# Fitting a Two-Helix Minibinder to an ArsR/SmtB Transcription Factor

The covered surface runs along an alanine-rich helix near the target's N-terminus, across a short turn into the next helix, and onto a hydrophobic stretch near the C-terminus. The target is an ArsR/SmtB family transcription factor from Thermodesulfobacteriota, and the binder has 69 residues. All structures here are computed models, and all binding outcomes are predictions rather than measurements.

Target: MEQIDPNKLQKNAKKAAGLLKSMSHPSRLMVLCHLMNGECPVSVLNKAVPLSQSALSQHLASLRDAGLVETRRESQIIHYRLNSEAVADILQVLYRIYCKPKNEEELT

Starting binder: SNDEIEELLDEISDEFEDVADDAEESFDKAINQAEKSGNPKLAKMLKDMQRAFLRAIKLVYSLFMKSAN

Folding the sequences together gives this model.
């Protein structure tokens, strides 16, 4: 009881669940993982992920509306970047789970 | 007060189960589409991503349950 504030616990758990729900689309996860490398424009993202330009634009809009990415305009180029340290932390956990090499001989 | 905390933990459990179910369904749809399109490399990658993401949900949930003790 003394170590747990029920309102804080509920608020934080709801935020975490909502964040995970917003990330729970495979195309969005691919985009978010690429943005771990830094801010980049749509054209660079489109080369890095297996999505059509229109599908990528739709997912980026959804991620922006959910507050997971934000934009910065540089002249006629719009750059996307991660907008949440929590998202970055979760992505690092995902990287350790399935991108970690199992065998050093397979590492290139 | 203890009853209120137990009810809160049940609600958190249900919410994380809903997130996991929604995520699994979203990935299942993408996996099925990749298989129907004859893209087994994409289907395999999506299955690996699904497994890892479901594990991540479980890990985050377990951290909240640990902090509640």
């Amino acid at each position: 009881m003394e170590q747990i504030d029920p309102n804080k616990l509920q608020k934080n758990a709801k935020k975490a669940a909502g964040l995970l729900k917003s990330m729970s689309h495979p195309s969005r996860l691919m985009v978010l993982c690429h943005l771990m490398n830094g801010e980049c424009p749509v054209s660079v993202l489109n080369k890095a992920v297996p999505l059509s330009q229109s599908a990528l634009s739709q997912h980026l809009a959804s991620l922006r509306d959910a507050g997971l990415v934000e934009t910065r305009r540089e002249s006629q180029i719009i750059h996307y970047r991660l907008n949440s340290e929590a998202v970055a932390d979760i992505l690092q956990v995902l990287y350790r789970i399935y991108c970690k090499p199992k065998n050093e001989e397979e590492l290139t | 007060s203890n009853d209120e905390i137990e009810e809160l933990l049940d609600e958190i459990s249900d919410e994380f189960e809903d997130v996991a179910d929604d995520a699994e369904e979203s990935f299942d749809k993408a996996i099925n589409q990749a298989e129907k399109s004859g893209n087994p490399k994409l289907a395999k990658m999506l299955k690996d991503m699904q497994r890892a993401f479901l594990r991540a949900i479980k890990l985050v949930y377990s951290l909240f349950m640990k902090s509640a003790n």

Mutations always belong to the binder. Each mutant is made from, and compared with, the working design, meaning the best so far.

## 1. F27W + A56F + I57P

Problem: Binder F27 rests on target P26 and L29, A56 on target L94, and I57 on target L20. Where does this mutant stand in predicted binding?

Solution: Far behind the working design, with no reliable pose. Proline probably disrupts helix 2, though either enlarged side chain could also crowd the interface.

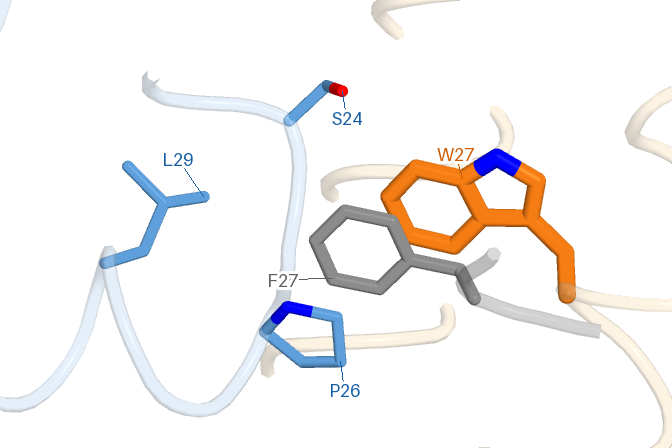
F27W overlaid on the earlier pose near target S24, P26 and L29, with the old side chain gray, the new one orange and target residues blue. Here and below, any dashes link polar atoms that lie close in one sampled model; the text follows the consensus of the predictions, so the two can differ.

## 2. S1W + L8R + F53R

Problem: Binder S1 has no steady contact, L8 touches target P6 and Q10, and F53 nestles among target L20, M23, S24, L29 and L94. Classify the predicted effect on affinity.

Solution: Strongly affinity-reducing. W1 stays unengaged and R8 adds hydrogen bonds to target N7 and Q10, but R53 keeps only target S24. Replacing a central aromatic ring with a charge is the likeliest cause.

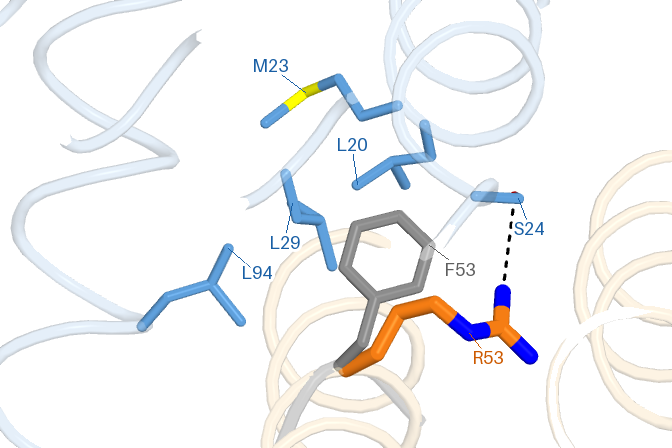
F53R with target L20, M23, S24, L29 and L94.

## 3. M49E + A56K

Problem: Binder M49 lies against target P26, L29, M30 and Y98, and A56 against target L94. Identify the impact on modelled binding strength.

Solution: It drops sharply, and no dependable pose emerges. Both mutations put charges against nonpolar surface, where shedding water is probably costly.

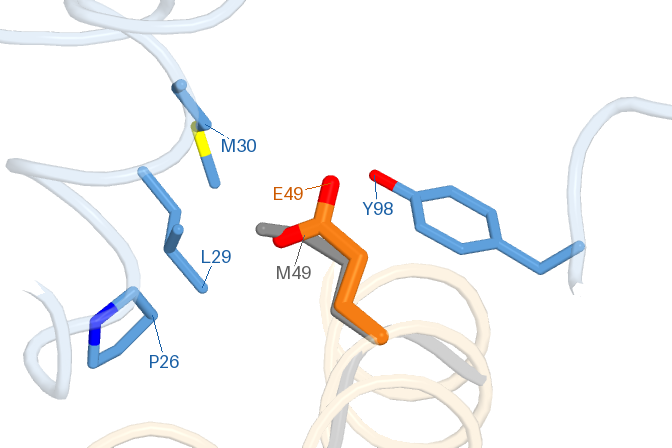
M49E overlaid on the earlier pose near target P26, L29, M30 and Y98.

## 4. L9F + V19L + A23S

Problem: Binder V19 meets target A17, L20 and K21, while L9 and A23 graze target L9 and S24, respectively. Are these mutations likely to hurt the interaction?

Solution: Yes, the prediction worsens. The new residues keep the same partners, but elsewhere binder F16 loses target L20 and binder S26 loses its hydrogen bond to target S24's backbone. The larger L19 may shift helix 1.

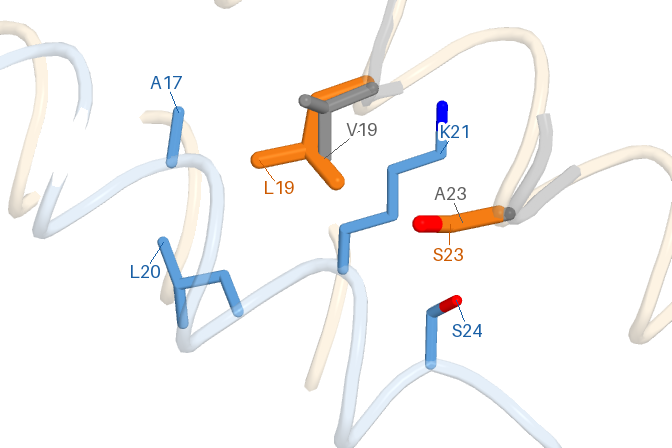
V19L and A23S with target A17, L20, K21 and S24.

## 5. I12F + R55W

Problem: Binder I12 sits on target L9 and A13, and R55 on target I97. How does predicted binding compare with the working design?

Solution: It falls behind. W55 retains target I97, but F12 trades both hydrophobic partners for target Q10, suggesting that the ring fits poorly there.

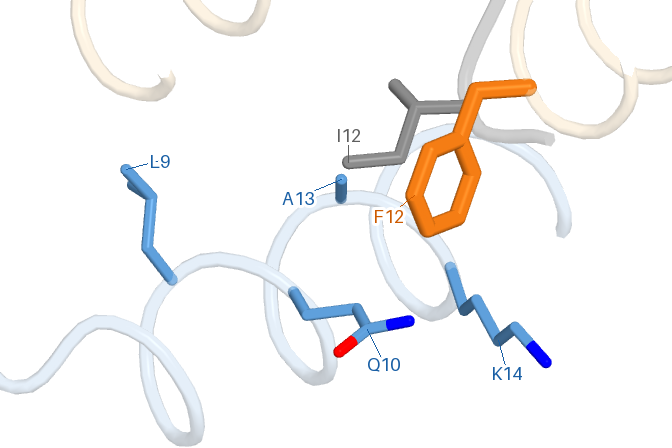
I12F with target L9, Q10, A13 and K14.

## 6. M45F

Problem: Binder M45 contacts target M30. Is phenylalanine predicted to be affinity-enhancing, affinity-reducing or neutral?

Solution: Roughly neutral. F45 adds target Y98, but binder M49 loses that residue and binder L46 loses target P26, so the changes may cancel.

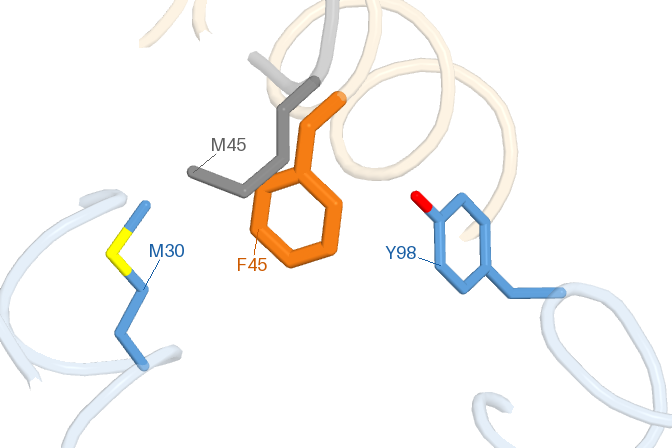
M45F with target M30 and Y98.

## 7. E15F + S67A

Problem: Binder E15 lies along target K14 and A17, and S67 brushes target I4 and L9. What happens to computed binding strength?

Solution: It barely changes. F15 covers target Q10, A13 and K14, while A67 stays marginal. This partly polar edge seems to offer a ring little advantage.

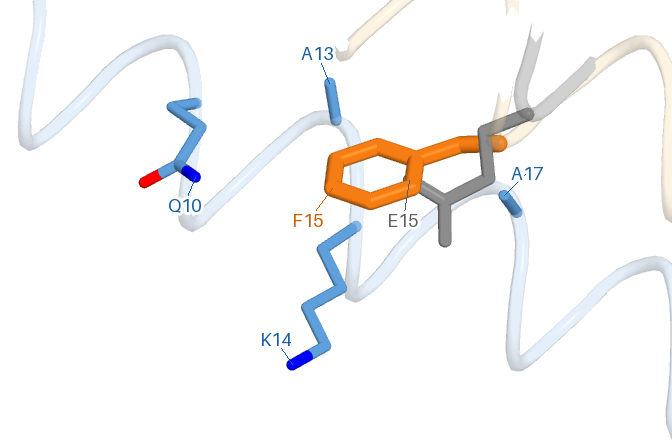
E15F with target Q10, A13, K14 and A17.

## 8. I5V + F27R

Problem: Binder I5 has no lasting contact, while F27 covers target P26 and L29. Should we expect harm to the interaction?

Solution: Yes, severe harm is predicted, and the pose becomes uncertain. Arginine is the stronger suspect, since it brings a charge to a nonpolar patch.

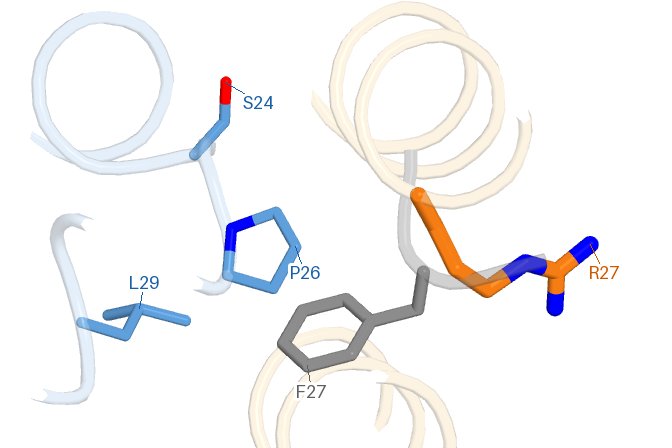
F27R with target S24, P26 and L29.

## 9. A56V

Problem: Binder A56, in helix 2, faces target L94. Where does valine place the mutant in predicted binding?

Solution: Ahead, so A56V enters the working design. V56 still touches target L94, and binder M49 loses target M30. No new partner explains the gain, but two extra methyl groups may fill the space more snugly.

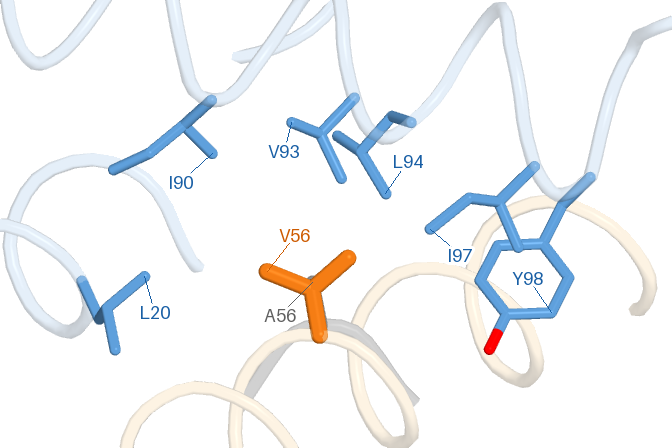
A56V with target L20, I90, V93, L94, I97 and Y98.

## 10. S26F + L46M

Problem: Binder S26 hydrogen-bonds to target S24's backbone, and L46 only skims target P26 and M30. Classify the predicted affinity change.

Solution: About neutral. F26 leans on target H25, and M46 engages target P26 and M30 more fully. Added packing may offset the lost hydrogen bond.

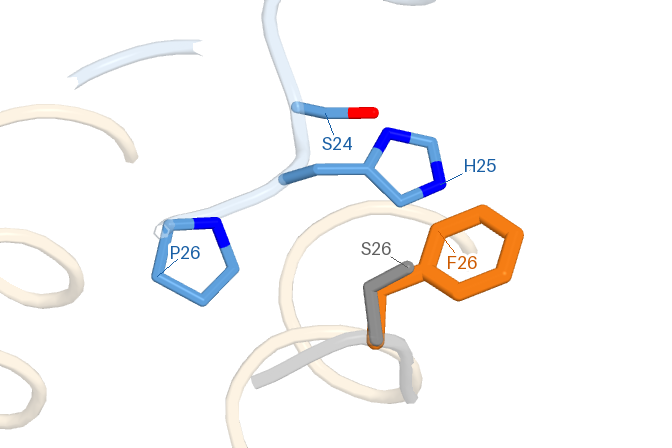
S26F with target S24, H25 and P26.

## 11. E11S + V19A

Problem: Binder E11 hydrogen-bonds to target Q10, and V19 touches target A17, L20 and K21. Identify the effect on modelled binding strength.

Solution: It is essentially unaffected. S11 hardly reaches the target, and A19 keeps only target K21. The lost contacts appear dispensable, though small gains elsewhere may compensate.

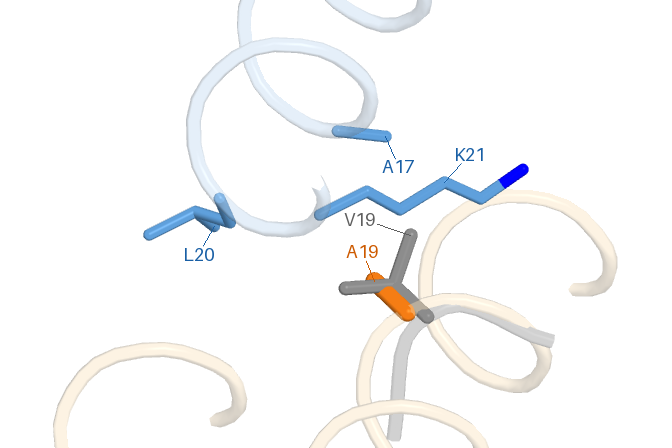
V19A with target A17, L20 and K21.

## 12. E11H + D22W + V56Y

Problem: Binder E11 bonds to target Q10, D22 forms a salt bridge with target K21, and V56 contacts target L94. Is the interaction likely to suffer?

Solution: Yes, predicted binding weakens. H11 loses the hydrogen bond, W22 lies on target K21 and S24, and Y56 spreads over target L20, I90, V93 and L94. Binder F16 loses target L20, hinting that the added bulk displaces existing packing.

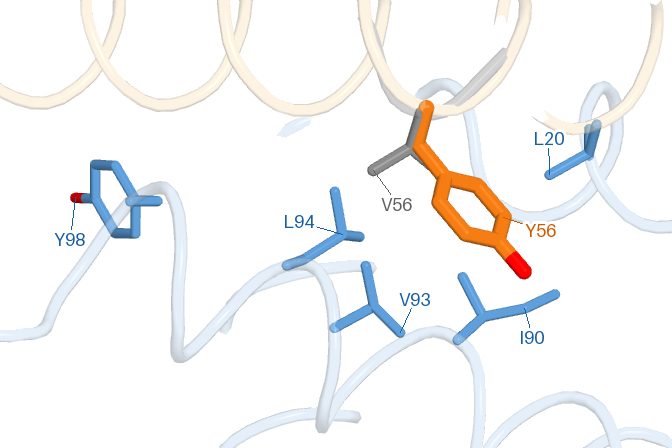
V56Y with target L20, I90, V93, L94 and Y98.

## 13. M45F

Problem: With V56 now present, binder M45 still touches target M30. Where does this mutant stand in predicted binding?

Solution: About level with the working design. F45 contacts just target M30, apparently doing the same nonpolar job as methionine.

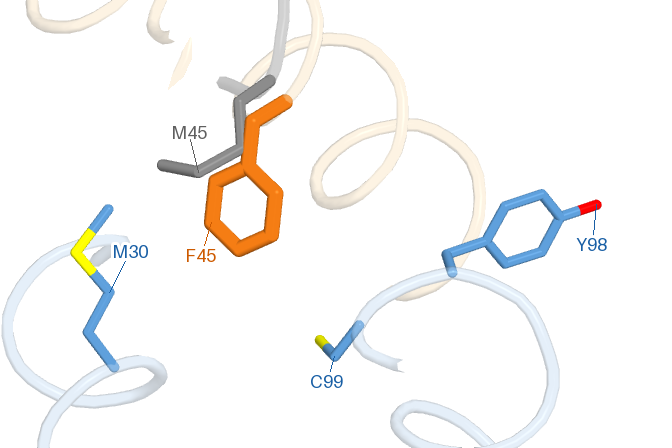
M45F with target M30, Y98 and C99.

## 14. E11K + F27Q + F64Y

Problem: Binder E11 bonds to target Q10, F27 covers target P26 and L29, and F64 lies across target L9, N12, A13 and A16. Classify the predicted effect on affinity.

Solution: Strongly affinity-reducing. K11 barely reaches target Q10. Q27 keeps target P26, loses L29 and bonds to the backbone of S24, while Y64 keeps its partners and bonds to target N12's backbone. Burying polar groups may cost more than these hydrogen bonds return, but no single mutation can be blamed.

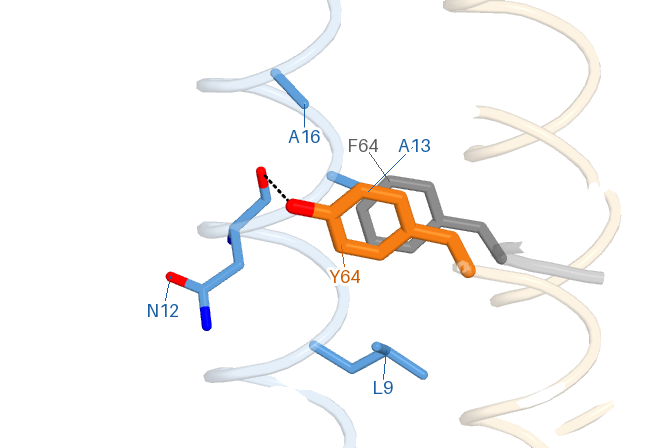
F64Y with target L9, N12, A13 and A16.

## 15. D22S + F27H

Problem: Binder D22 pairs with target K21, and F27 rests on target P26 and L29. What is the impact on computed binding strength?

Solution: It increases, and both mutations carry forward. S22 gives up the salt bridge, H27 keeps only target P26, and binder L42 gains target P50. These contacts do not readily explain the gain, though a compact, polar ring may suit this spot.

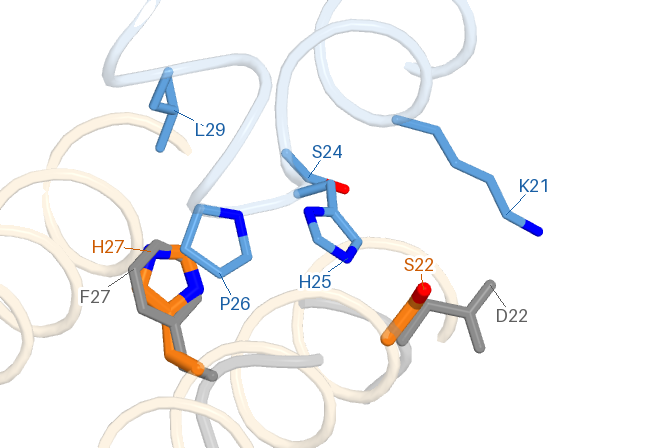
F27H and D22S with target K21, S24, H25, P26 and L29.

## 16. V19W + S26L + S67V

Problem: Binder V19 sits against target A17, L20 and K21. Binder S26 lightly touches target S24, H25 and P26, as S67 does target I4 and L9. Is this combination likely to hurt?

Solution: Yes, predicted binding is far poorer, with no trustworthy pose. Tryptophan is probably too large at position 19, consistent with the decline of the leucine-containing mutant and the tolerance of alanine.

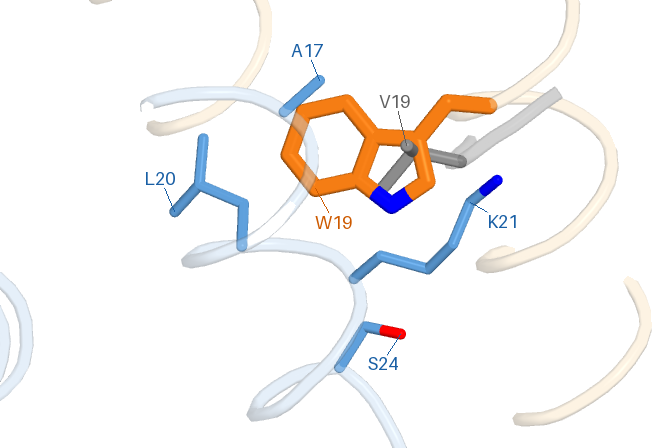
V19W with target A17, L20, K21 and S24.

## 17. A30M + M45F + M49L

Problem: Binder A30 touches target P26, M45 touches target M30, and M49 touches target P26, L29 and Y98. How does predicted binding compare with the working design?

Solution: It moves ahead, and all three mutations are kept. Binder M30 reaches target P26 and M30, F45 stays on target M30, and L49 holds target P26 and L29. The nonpolar patch is probably better enclosed. M45F alone is neutral in earlier backgrounds, which points to the other two mutations or the combination.

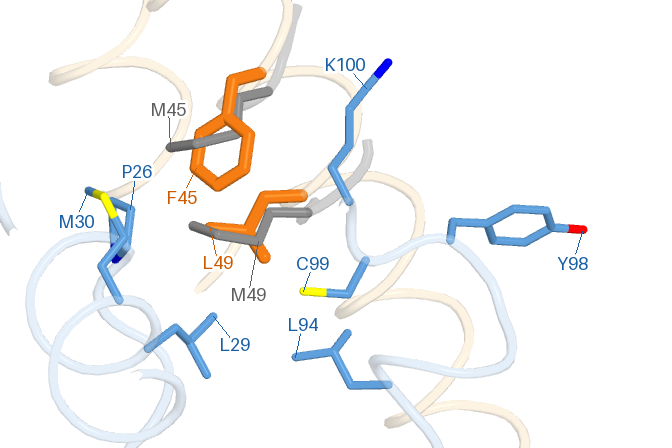
M49L and M45F with target P26, L29, M30, L94, Y98, C99 and K100.

## 18. E15M + K44Y

Problem: Binder E15 contacts target K14, while K44 has no steady partner. Classify the expected affinity change.

Solution: Roughly neutral. M15 adds target A17, binder F16 loses target A13, and Y44 remains unengaged. Position 15 again looks permissive.

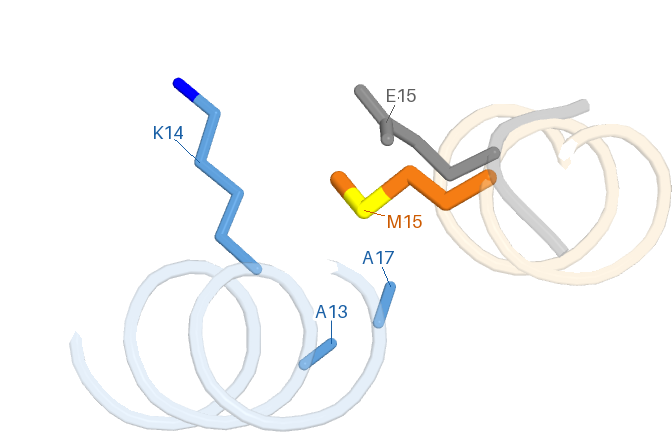
E15M with target A13, K14 and A17.

## 19. A68M

Problem: Binder A68, at the end of helix 2, grazes target L9. Identify the impact on modelled binding strength.

Solution: It stays about the same. M68 settles against target I4 and L9, but packing near the chain ends may be too loose to matter.

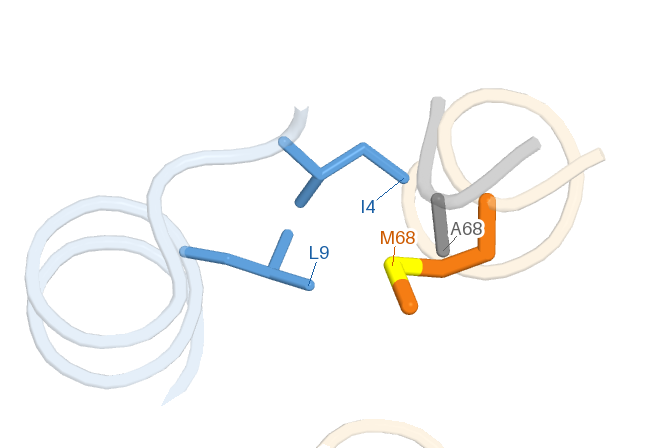
A68M with target I4 and L9.

## What the target wants

The best design comes from mutant 17 and carries D22S + F27H + A30M + M45F + M49L + A56V. Its modelled interface is confident, and its predicted binding is far better than the starting binder's.

Final binder: SNDEIEELLDEISDEFEDVADSAEESHDKMINQAEKSGNPKLAKFLKDLQRAFLRVIKLVYSLFMKSAN

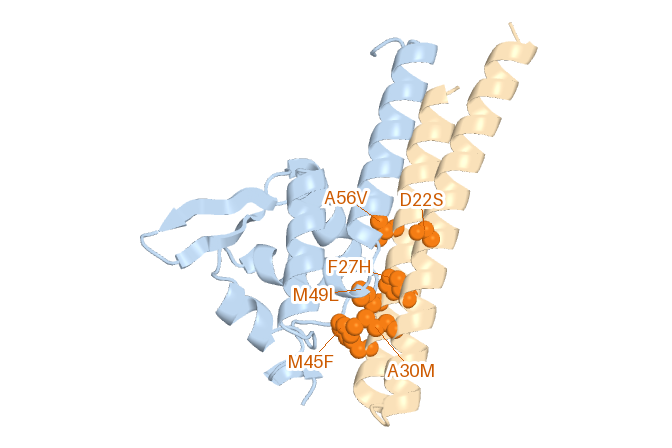
The final complex, with the target pale blue, the binder pale orange and side chains that differ from the start as orange spheres.

The predictions favor a hydrophobic core, with binder F53 among target L20, M23, L29 and L94, and a modest valine at 56 against target V93 and L94. Binder I12, F16, V19, V60 and F64 extend this nonpolar face along the target's alanine-rich helix. Around target P26, L29 and M30, the favored set is methionine at binder position 30, phenylalanine at 45 and leucine at 49.

At binder position 27, histidine succeeds alongside S22, and in the final model it packs on target P26 and hydrogen-bonds to target S24's backbone. Mutants with tryptophan, arginine or glutamine there all fare much worse. Binder positions 15 and 68 tolerate added nonpolar surface without clear benefit.

Although these warnings come from combined mutations, the predictions argue against charges at binder positions 49, 53 and 56, extra bulk at 12 and 19, aromatic rings at 56, and proline within helix 2.